Scientist: A tyrosine on one helix of our target, the transcriptional regulator MraZ from Salmonella paratyphi A, sits among aromatic, methionine and arginine side chains of a 70-residue, three-helix minibinder.

The target is: MFRGATLVNLDSKGRLTVPTRYREQLIESATGQMVCTIDIHRPCLLLYPLPEWEIIEQKLSRLSSMNPVERRVQRLLLGHASECQMDGAGRLLIAPVLRQHAGLTKEVMLVGQFNKFELWDETTWYQQVKEDIDAEQSATETLSERLQDLSL

The starting binder is: PPYTDAELRALDQAKDQGLDESNRVGDNPDSDPEERLRRYEEAEEAAAAYRQAYMTSGMSFEEFKRRINQ

Modelled complex:
Amino acid sequence: MFRGATLVNLDSKGRLTVPTRYREQLIESATGQMVCTIDIHRPCLLLYPLPEWEIIEQKLSRLSSMNPVERRVQRLLLGHASECQMDGAGRLLIAPVLRQHAGLTKEVMLVGQFNKFELWDETTWYQQVKEDIDAEQSATETLSERLQDLSL
Amino acid sequence: PPYTDAELRALDQAKDQGLDESNRVGDNPDSDPEERLRRYEEAEEAAAAYRQAYMTSGMSFEEFKRRINQ
Repeated sequence: MFRGATLVNLDSKGRLTVPTRYREQLIESATGQMVCTIDIHRPCLLLYPLPEWEIIEQKLSRLSSMNPVERRVQRLLLGHASECQMDGAGRLLIAPVLRQHAGLTKEVMLVGQFNKFELWDETTWYQQVKEDIDAEQSATETLSERLQDLSL
Repeated sequence: PPYTDAELRALDQAKDQGLDESNRVGDNPDSDPEERLRRYEEAEEAAAAYRQAYMTSGMSFEEFKRRINQ
């Protein structure tokens, strides 16, 4: 299970270096094979170990091609999916079109999210965190049943 | 202030130099696997120090980047 945010760097060739703490489990569970795609709603990328991506693909295959919203979701996620293999130095090449979508520069936040990662440009990440905190501080909505159950 | 502009730029430069050195070793097909790992761990440490300076400084992120950019 992936958690926490780590500053990583993207080199001039578009390679992202995976933090050392994740390398053994990614080799063991996925042979270093990853899939990167866009997030439909946010200016970030989603990075899955291949087995976790295959679960997402199965869910996407169940969507109706007759539903325009579901078809658009399929096209965006599958159409941008890019397979990448971690190299011998722990690096993943991020496709140029994906880097452009997320506005990635040199400093990238690798954010653990349970079974996957998010990739954010550093500047965009801190803007998003600030916006999320501001929204939470000004929110007056009733907590969902699941949130109440967390005892936050 | 907890950091001078020169100290912040030095942290940023150390982060960049650590990345460059790690990539140089990683791009060498004959490099020792233990040396690749050591260089990357040094780069991780430099990047962590850069981020720590921001996180503990009390500055907004915009002010932090402004002070390290020339």

Colleague: That is target Tyr126. From there the site runs across strand residues Leu7 and Asn9 to a basic pair, Arg15 and Arg91. Every structure and effect we discuss is predicted, and none rests on a binding measurement.

Scientist: Each step mutates the incumbent, the best binder so far. What does N23D+Y40L do?

Colleague: Binder Asn23 lies against target Asp11 and hydrogen-bonds to Arg91, while binder Tyr40 rests on target Thr17, Thr20 and Arg23. The variant is a far poorer predicted binder, with no reliable placement on MraZ. An aspartate may be repelled by Asp11, and leucine covers less surface than tyrosine, but the effects cannot be separated.

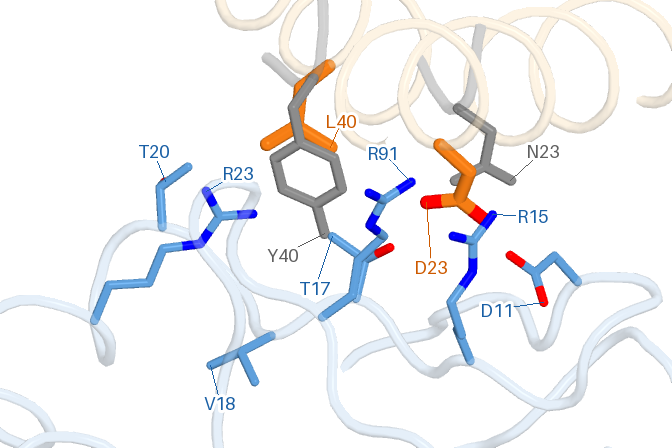
N23D+Y40L is overlaid on the earlier pose, with old side chains gray, new ones orange and target residues, including Asp11, Thr20 and Arg91, blue. Only one of the repeated predictions is pictured each time, with dashes for its possible hydrogen bonds; the description keeps to bonds found in a majority of the models.

Scientist: What about N23Y+D27G?

Colleague: Alongside Asn23, this replaces binder Asp27, which forms salt bridges with target Arg15 and Arg91. It is predicted to weaken binding greatly, and no dependable complex emerges. Glycine cannot pair with the arginines and tends to loosen helices; the tyrosine might also crowd the surface.

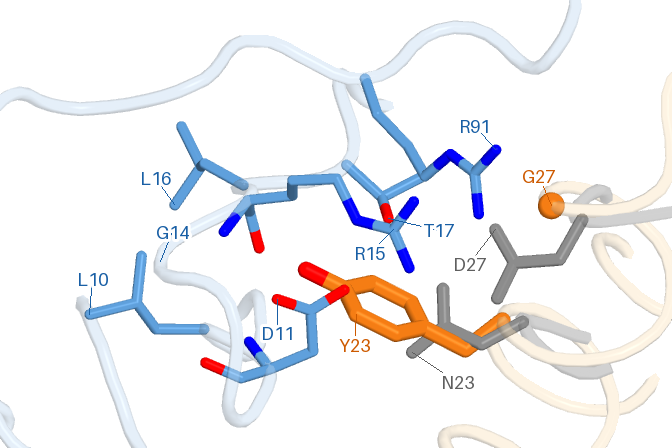
N23Y+D27G is overlaid on the earlier pose near target Asp11, Arg15 and Arg91.

Scientist: And K15L+Y54R?

Colleague: Binder Lys15 lies along target Glu107 in a salt bridge, and binder Tyr54 leans on target Tyr126. By the model, this design is much less likely to bind and has no settled position. Losing a charge pair or putting a charge beside Tyr126 could be responsible.

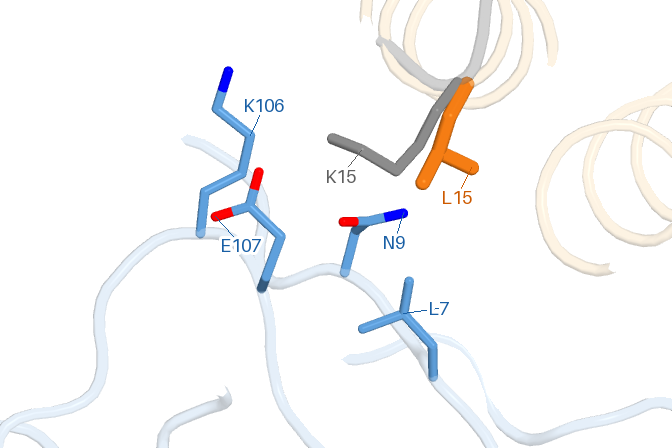
K15L is overlaid on the earlier pose near target Leu7, Lys106 and Glu107.

Scientist: How does L37R+K65Q fare?

Colleague: Binder Leu37 only grazes target Thr20, while binder Lys65 pairs with target Glu122. Predicted binding weakens sharply, leaving no trustworthy contacts to inspect. Neutral glutamine cannot keep the salt bridge, though the added arginine may matter too.

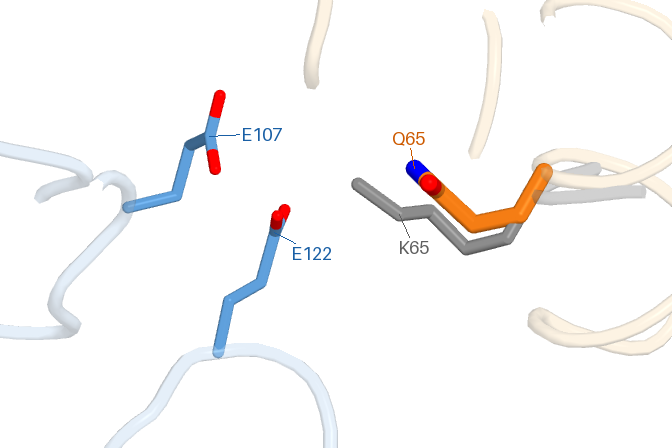
K65Q is shown with target Glu107 and Glu122.

Scientist: What happens with G26M+Y40N?

Colleague: The backbone of binder Gly26 hydrogen-bonds to target Arg91, and binder Tyr40 covers the patch around target Thr20. The result is about as good a predicted binder, so the incumbent stays. Met26 trades the backbone bond for packing against target Ala89 and Arg91, while Asn40 touches target Thr20 and hydrogen-bonds to Arg23. These contacts may offset the lost ring.

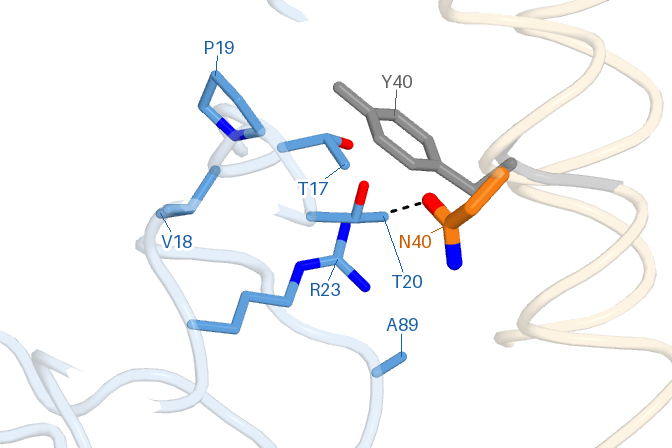
Y40N is shown with target Thr20, Arg23 and Ala89.

Scientist: And Y54F alone?

Colleague: That removes the hydroxyl from a ring resting on target Tyr126. Predicted binding is essentially unchanged, and the mutation is not kept. Phe54 still meets Tyr126, suggesting the hydroxyl is dispensable. Elsewhere, binder Lys15 loses its packing against target Glu107.

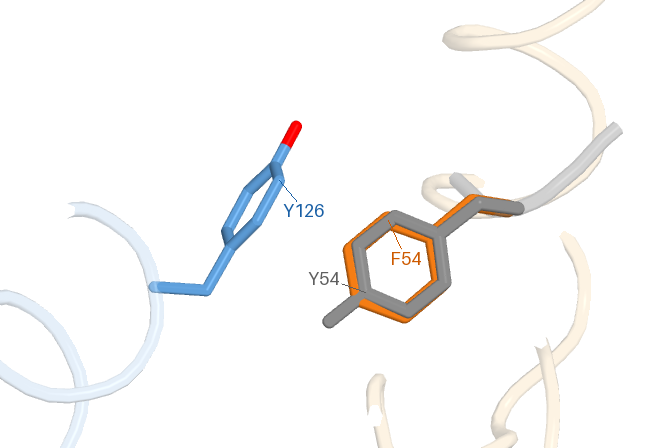
Y54F is shown beside target Tyr126.

Scientist: What does N23I+A47I give?

Colleague: Binder Asn23 sits by the charged target residues Asp11 and Arg91, and binder Ala47 just brushes target Leu7 and Asn9. This is a much poorer predicted binder, which the model cannot place with confidence. Isoleucine may suit the polar surroundings of position 23 badly, or be too bulky at 47.

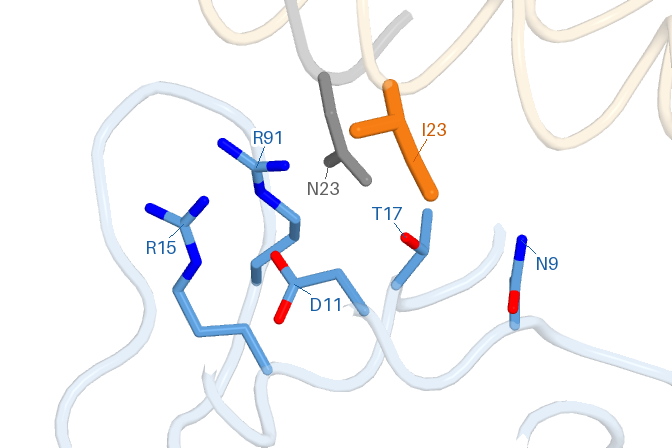
N23I is shown with target Asn9, Asp11 and Arg91.

Scientist: How about Y40L+Y54K?

Colleague: One tyrosine contacts the target's Thr20 patch, the other its Tyr126. Replacing both is predicted to weaken binding severely, with no convincing bound arrangement. Disturbing two separate packing sites at once may be too much.

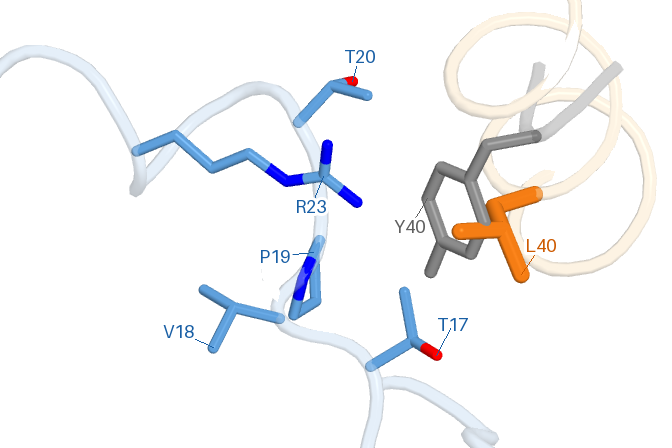
Y40L is overlaid on the earlier pose near target Thr17, Thr20 and Arg23.

Scientist: And the step with D27S+Y54E?

Colleague: Binder Asp27 pairs with target Arg15 and Arg91, and binder Tyr54 meets target Tyr126. The model finds this variant far less likely to bind and leaves its position uncertain. Plausibly, it removes a negative charge from where it has partners and adds one where nonpolar contact fits better.

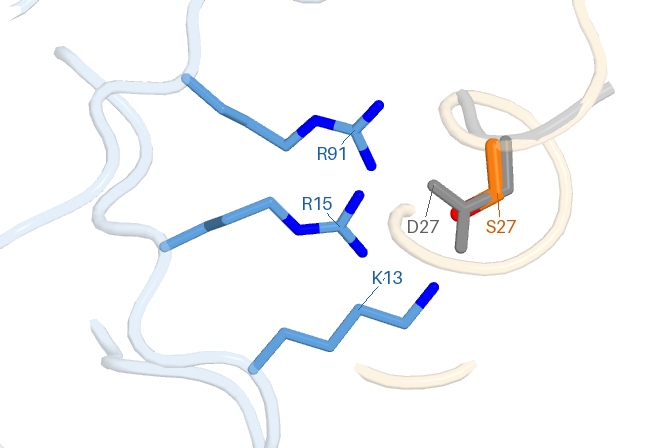
D27S is overlaid on the earlier pose near target Lys13, Arg15 and Arg91.

Scientist: What about Y54M+K65H?

Colleague: Both old residues face the same target helix, Tyr54 at Tyr126 and Lys65 at Glu122. The pair makes a far poorer predicted binder, without a reliable complex. Histidine is shorter than lysine and mostly neutral, so the salt bridge may fail, but neither mutation is isolated.

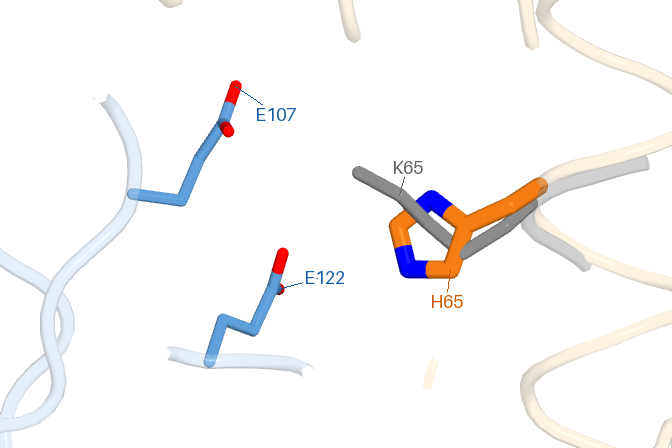
K65H is overlaid on the earlier pose near target Glu107 and Glu122.

Scientist: And E41S+K65H?

Colleague: Binder Glu41 scarcely reaches target Thr20, and Lys65 is again the partner of target Glu122. Predicted binding is much weaker, and the placement is doubtful. The shared K65H now looks suspect, although serine could also destabilize the binder's second helix.

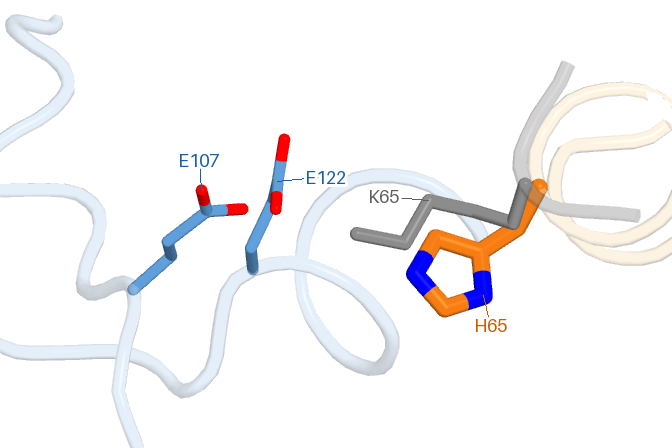
K65H is shown with target Glu107 and Glu122.

Scientist: What comes of R51I+F61E?

Colleague: Binder Arg51 lies across target Ala5, Leu7 and Met109, hydrogen-bonding to the Ala5 backbone and Tyr126. Binder Phe61 nestles against target Glu122, Thr123 and Tyr126. This design is far less likely to bind, by the model, and finds no clear seat. Isoleucine cannot supply those hydrogen bonds, and glutamate may be repelled by Glu122.

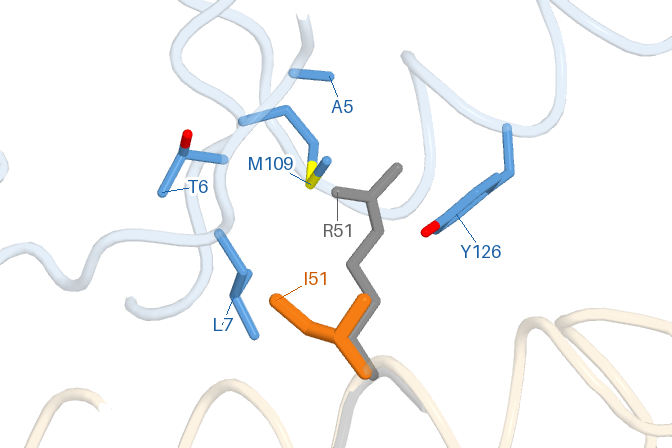
R51I is overlaid on the earlier pose near target Ala5, Leu7, Met109 and Tyr126.

Scientist: And R36Y+R51W?

Colleague: Binder Arg36 only skims target Gly88, whereas Arg51 links target Ala5 and Tyr126. Again predicted binding weakens greatly, with no credible complex. Tryptophan probably cannot copy arginine's flexible stem and polar tip, though R36Y may contribute.

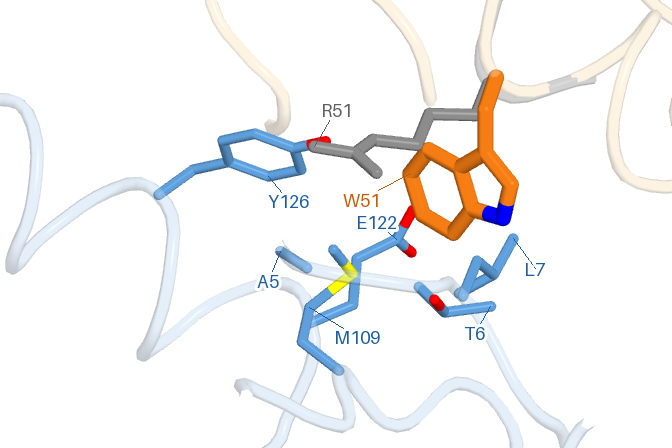
R51W is overlaid on the earlier pose near target Ala5, Met109 and Tyr126.

Scientist: What does Y50I do by itself?

Colleague: Binder Tyr50 rests on target Leu7 and hydrogen-bonds to Glu122. The mutant is a poorer predicted binder. Ile50 hardly reaches Leu7 and has no hydroxyl, so tyrosine's length and polar end both seem useful. Binder Lys65 also loses its bridge to target Glu122, and binder Lys15 its packing against target Glu107.

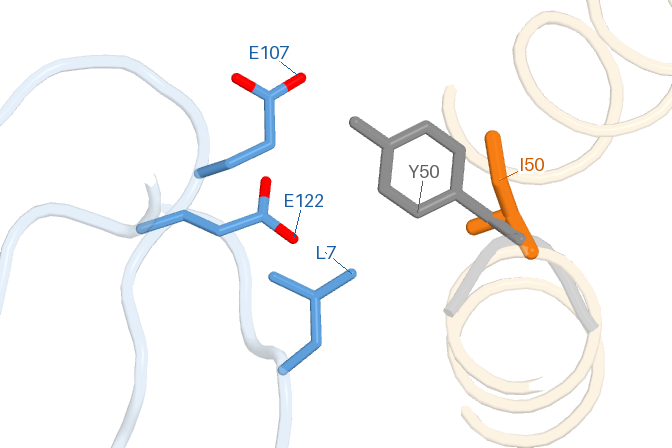
Y50I is shown with target Leu7, Glu107 and Glu122.

Scientist: And F61S?

Colleague: This removes the ring lying against target Glu122, Thr123 and Tyr126. That alone is predicted to weaken binding drastically, and the binder has no secure placement. Small, polar serine presumably leaves a gap against the target helix.

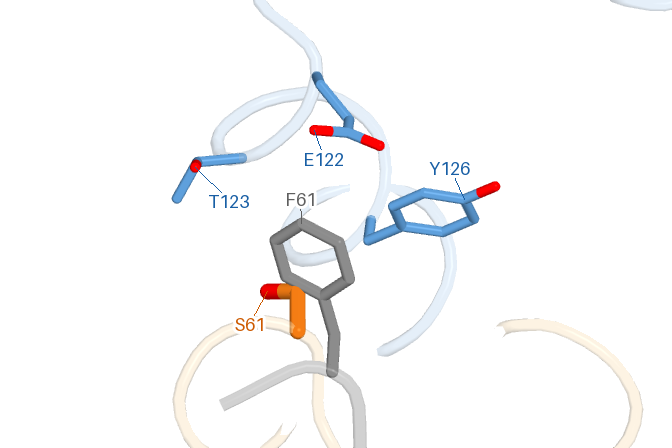
F61S is overlaid on the earlier pose near target Glu122, Thr123 and Tyr126.

Scientist: How about L19M?

Colleague: In the incumbent, still the starting design, Leu19 touches target Asn9. The mutant is a far better predicted binder and becomes the incumbent. Met19 reaches target Leu7 and Lys106 as well as Asn9, probably because its longer, unbranched chain can spread across the surface.

Nearby, binder Asp20 gains a salt bridge to target Lys106, and binder Asn23 switches its hydrogen bond from target Arg91 to Asn9. Binder Asp12 no longer sits near the like charge of target Glu107. Against that, binder Lys15 loses its packing with Glu107, and binder Asp27 approaches target Asp11.

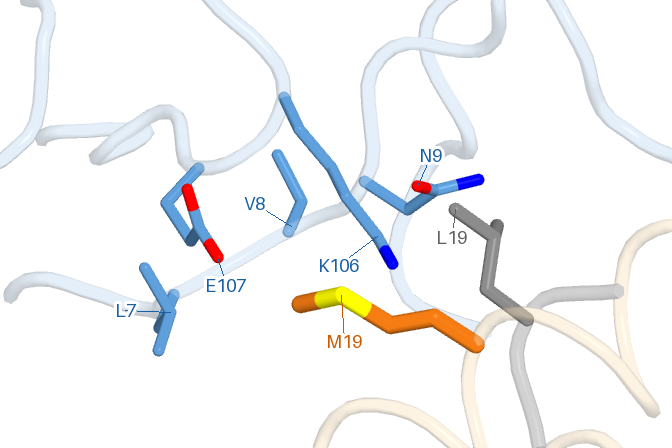
L19M is shown with target Leu7, Asn9 and Lys106.

Scientist: On that background, what does D27E do?

Colleague: Binder Asp27 still bridges to target Arg15 and Arg91, close to Asp11. Lengthening it is predicted to weaken binding, so aspartate stays. Glu27 hydrogen-bonds to target Ser12 but presses against Asp11 and loses both salt bridges, suggesting that reach matters as well as charge. Other contacts shift too: binder Tyr40 gains packing with target Thr17 but loses a hydrogen bond to the Ala89 backbone.

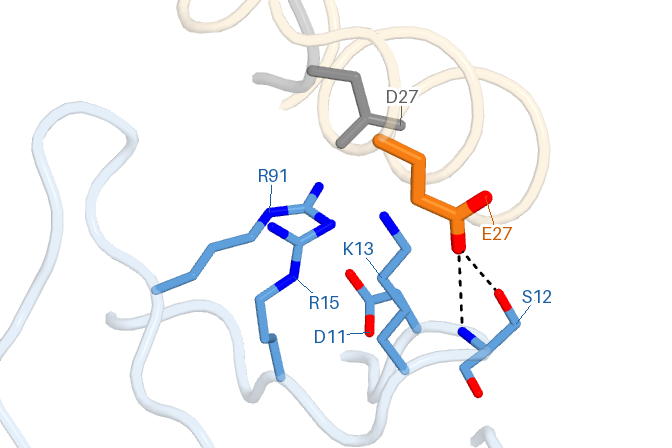
D27E is shown with target Asp11, Ser12, Arg15 and Arg91.

Scientist: And D16E+E44A?

Colleague: Binder Asp16 pairs with target Lys106 near Glu107, and binder Glu44 hydrogen-bonds to both the backbone and side chain of target Thr20. By the model, binding becomes far less likely, with no dependable geometry. Alanine cannot make those bonds, and a longer acid at 16 might meet more repulsion from Glu107.

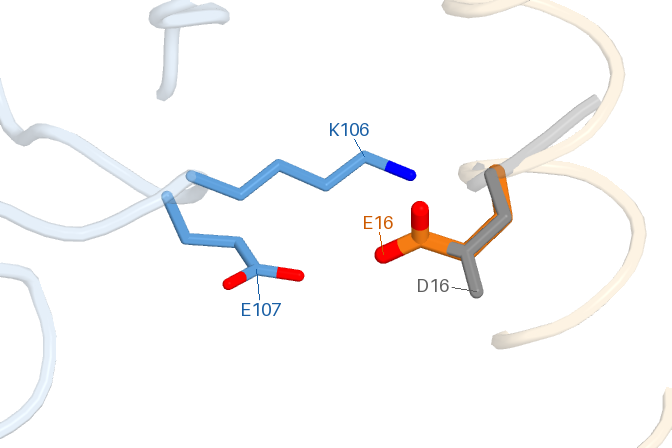
D16E is overlaid on the earlier pose near target Lys106 and Glu107.

Scientist: What about S22Q+Y54M?

Colleague: Binder Ser22 lightly brushes target Thr17, and binder Tyr54 leans on target Tyr126. Together the mutations are predicted to strengthen binding, and both are kept. Met54 maintains contact with Tyr126, while Gln22 only grazes target Asn9 and Thr17. Binder Met19 gains a backbone hydrogen bond to target Asn9, binder Glu44 now meets target Pro19, and binder Met55 leaves Tyr126.

These contacts do not clearly explain the gain, and neither mutation can take sole credit. Methionine is tolerated at 54 here, which adds to the suspicion of K65H in Y54M+K65H.

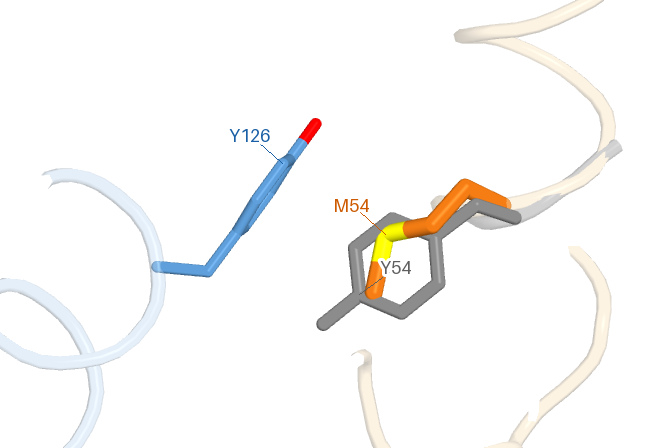
Y54M is shown beside target Tyr126.

Scientist: Which design is best overall?

Colleague: The one carrying L19M+S22Q+Y54M, a far better predicted binder than the start, with a confidently modelled interface.

Its sequence is: PPYTDAELRALDQAKDQGMDEQNRVGDNPDSDPEERLRRYEEAEEAAAAYRQAMMTSGMSFEEFKRRINQ

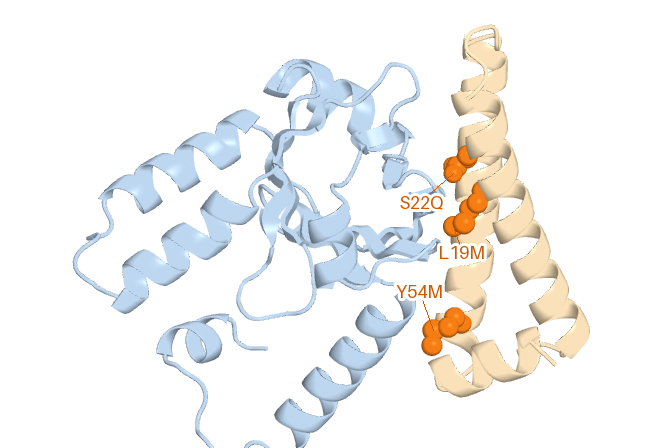
The whole final complex shows the target in pale blue and the binder in pale orange, with the side chains from L19M+S22Q+Y54M as orange spheres.

Scientist: So what does this target want from a binder?

Colleague: The predictions favor side chains that reach across its strand and cover its helix. Single mutations give the clearest evidence: methionine at binder position 19 spanning target Leu7, Asn9 and Lys106; tyrosine at 50 linking target Leu7 and Glu122; phenylalanine at 61 against target Tyr126; and a short acid at 27 for target Arg15 and Arg91. Position 54 accepts tyrosine, phenylalanine or, in the final background, methionine, all uncharged packing groups.

Paired mutations suggest, less firmly, keeping binder Arg51 for target Ala5 and Tyr126, binder Glu44 for target Thr20, a small neutral polar residue at 23, and binder Lys15 and Asp16 opposite target Glu107 and Lys106. Replacing binder Lys65 looks risky, although its salt bridge is absent from the final interface.

The predictions argue against shrinking the rings at 50 and 61 or lengthening the acid at 27. More tentatively, they disfavor removing that acid, putting a charge at 54, or placing an acidic or bulky hydrophobic side chain at 23.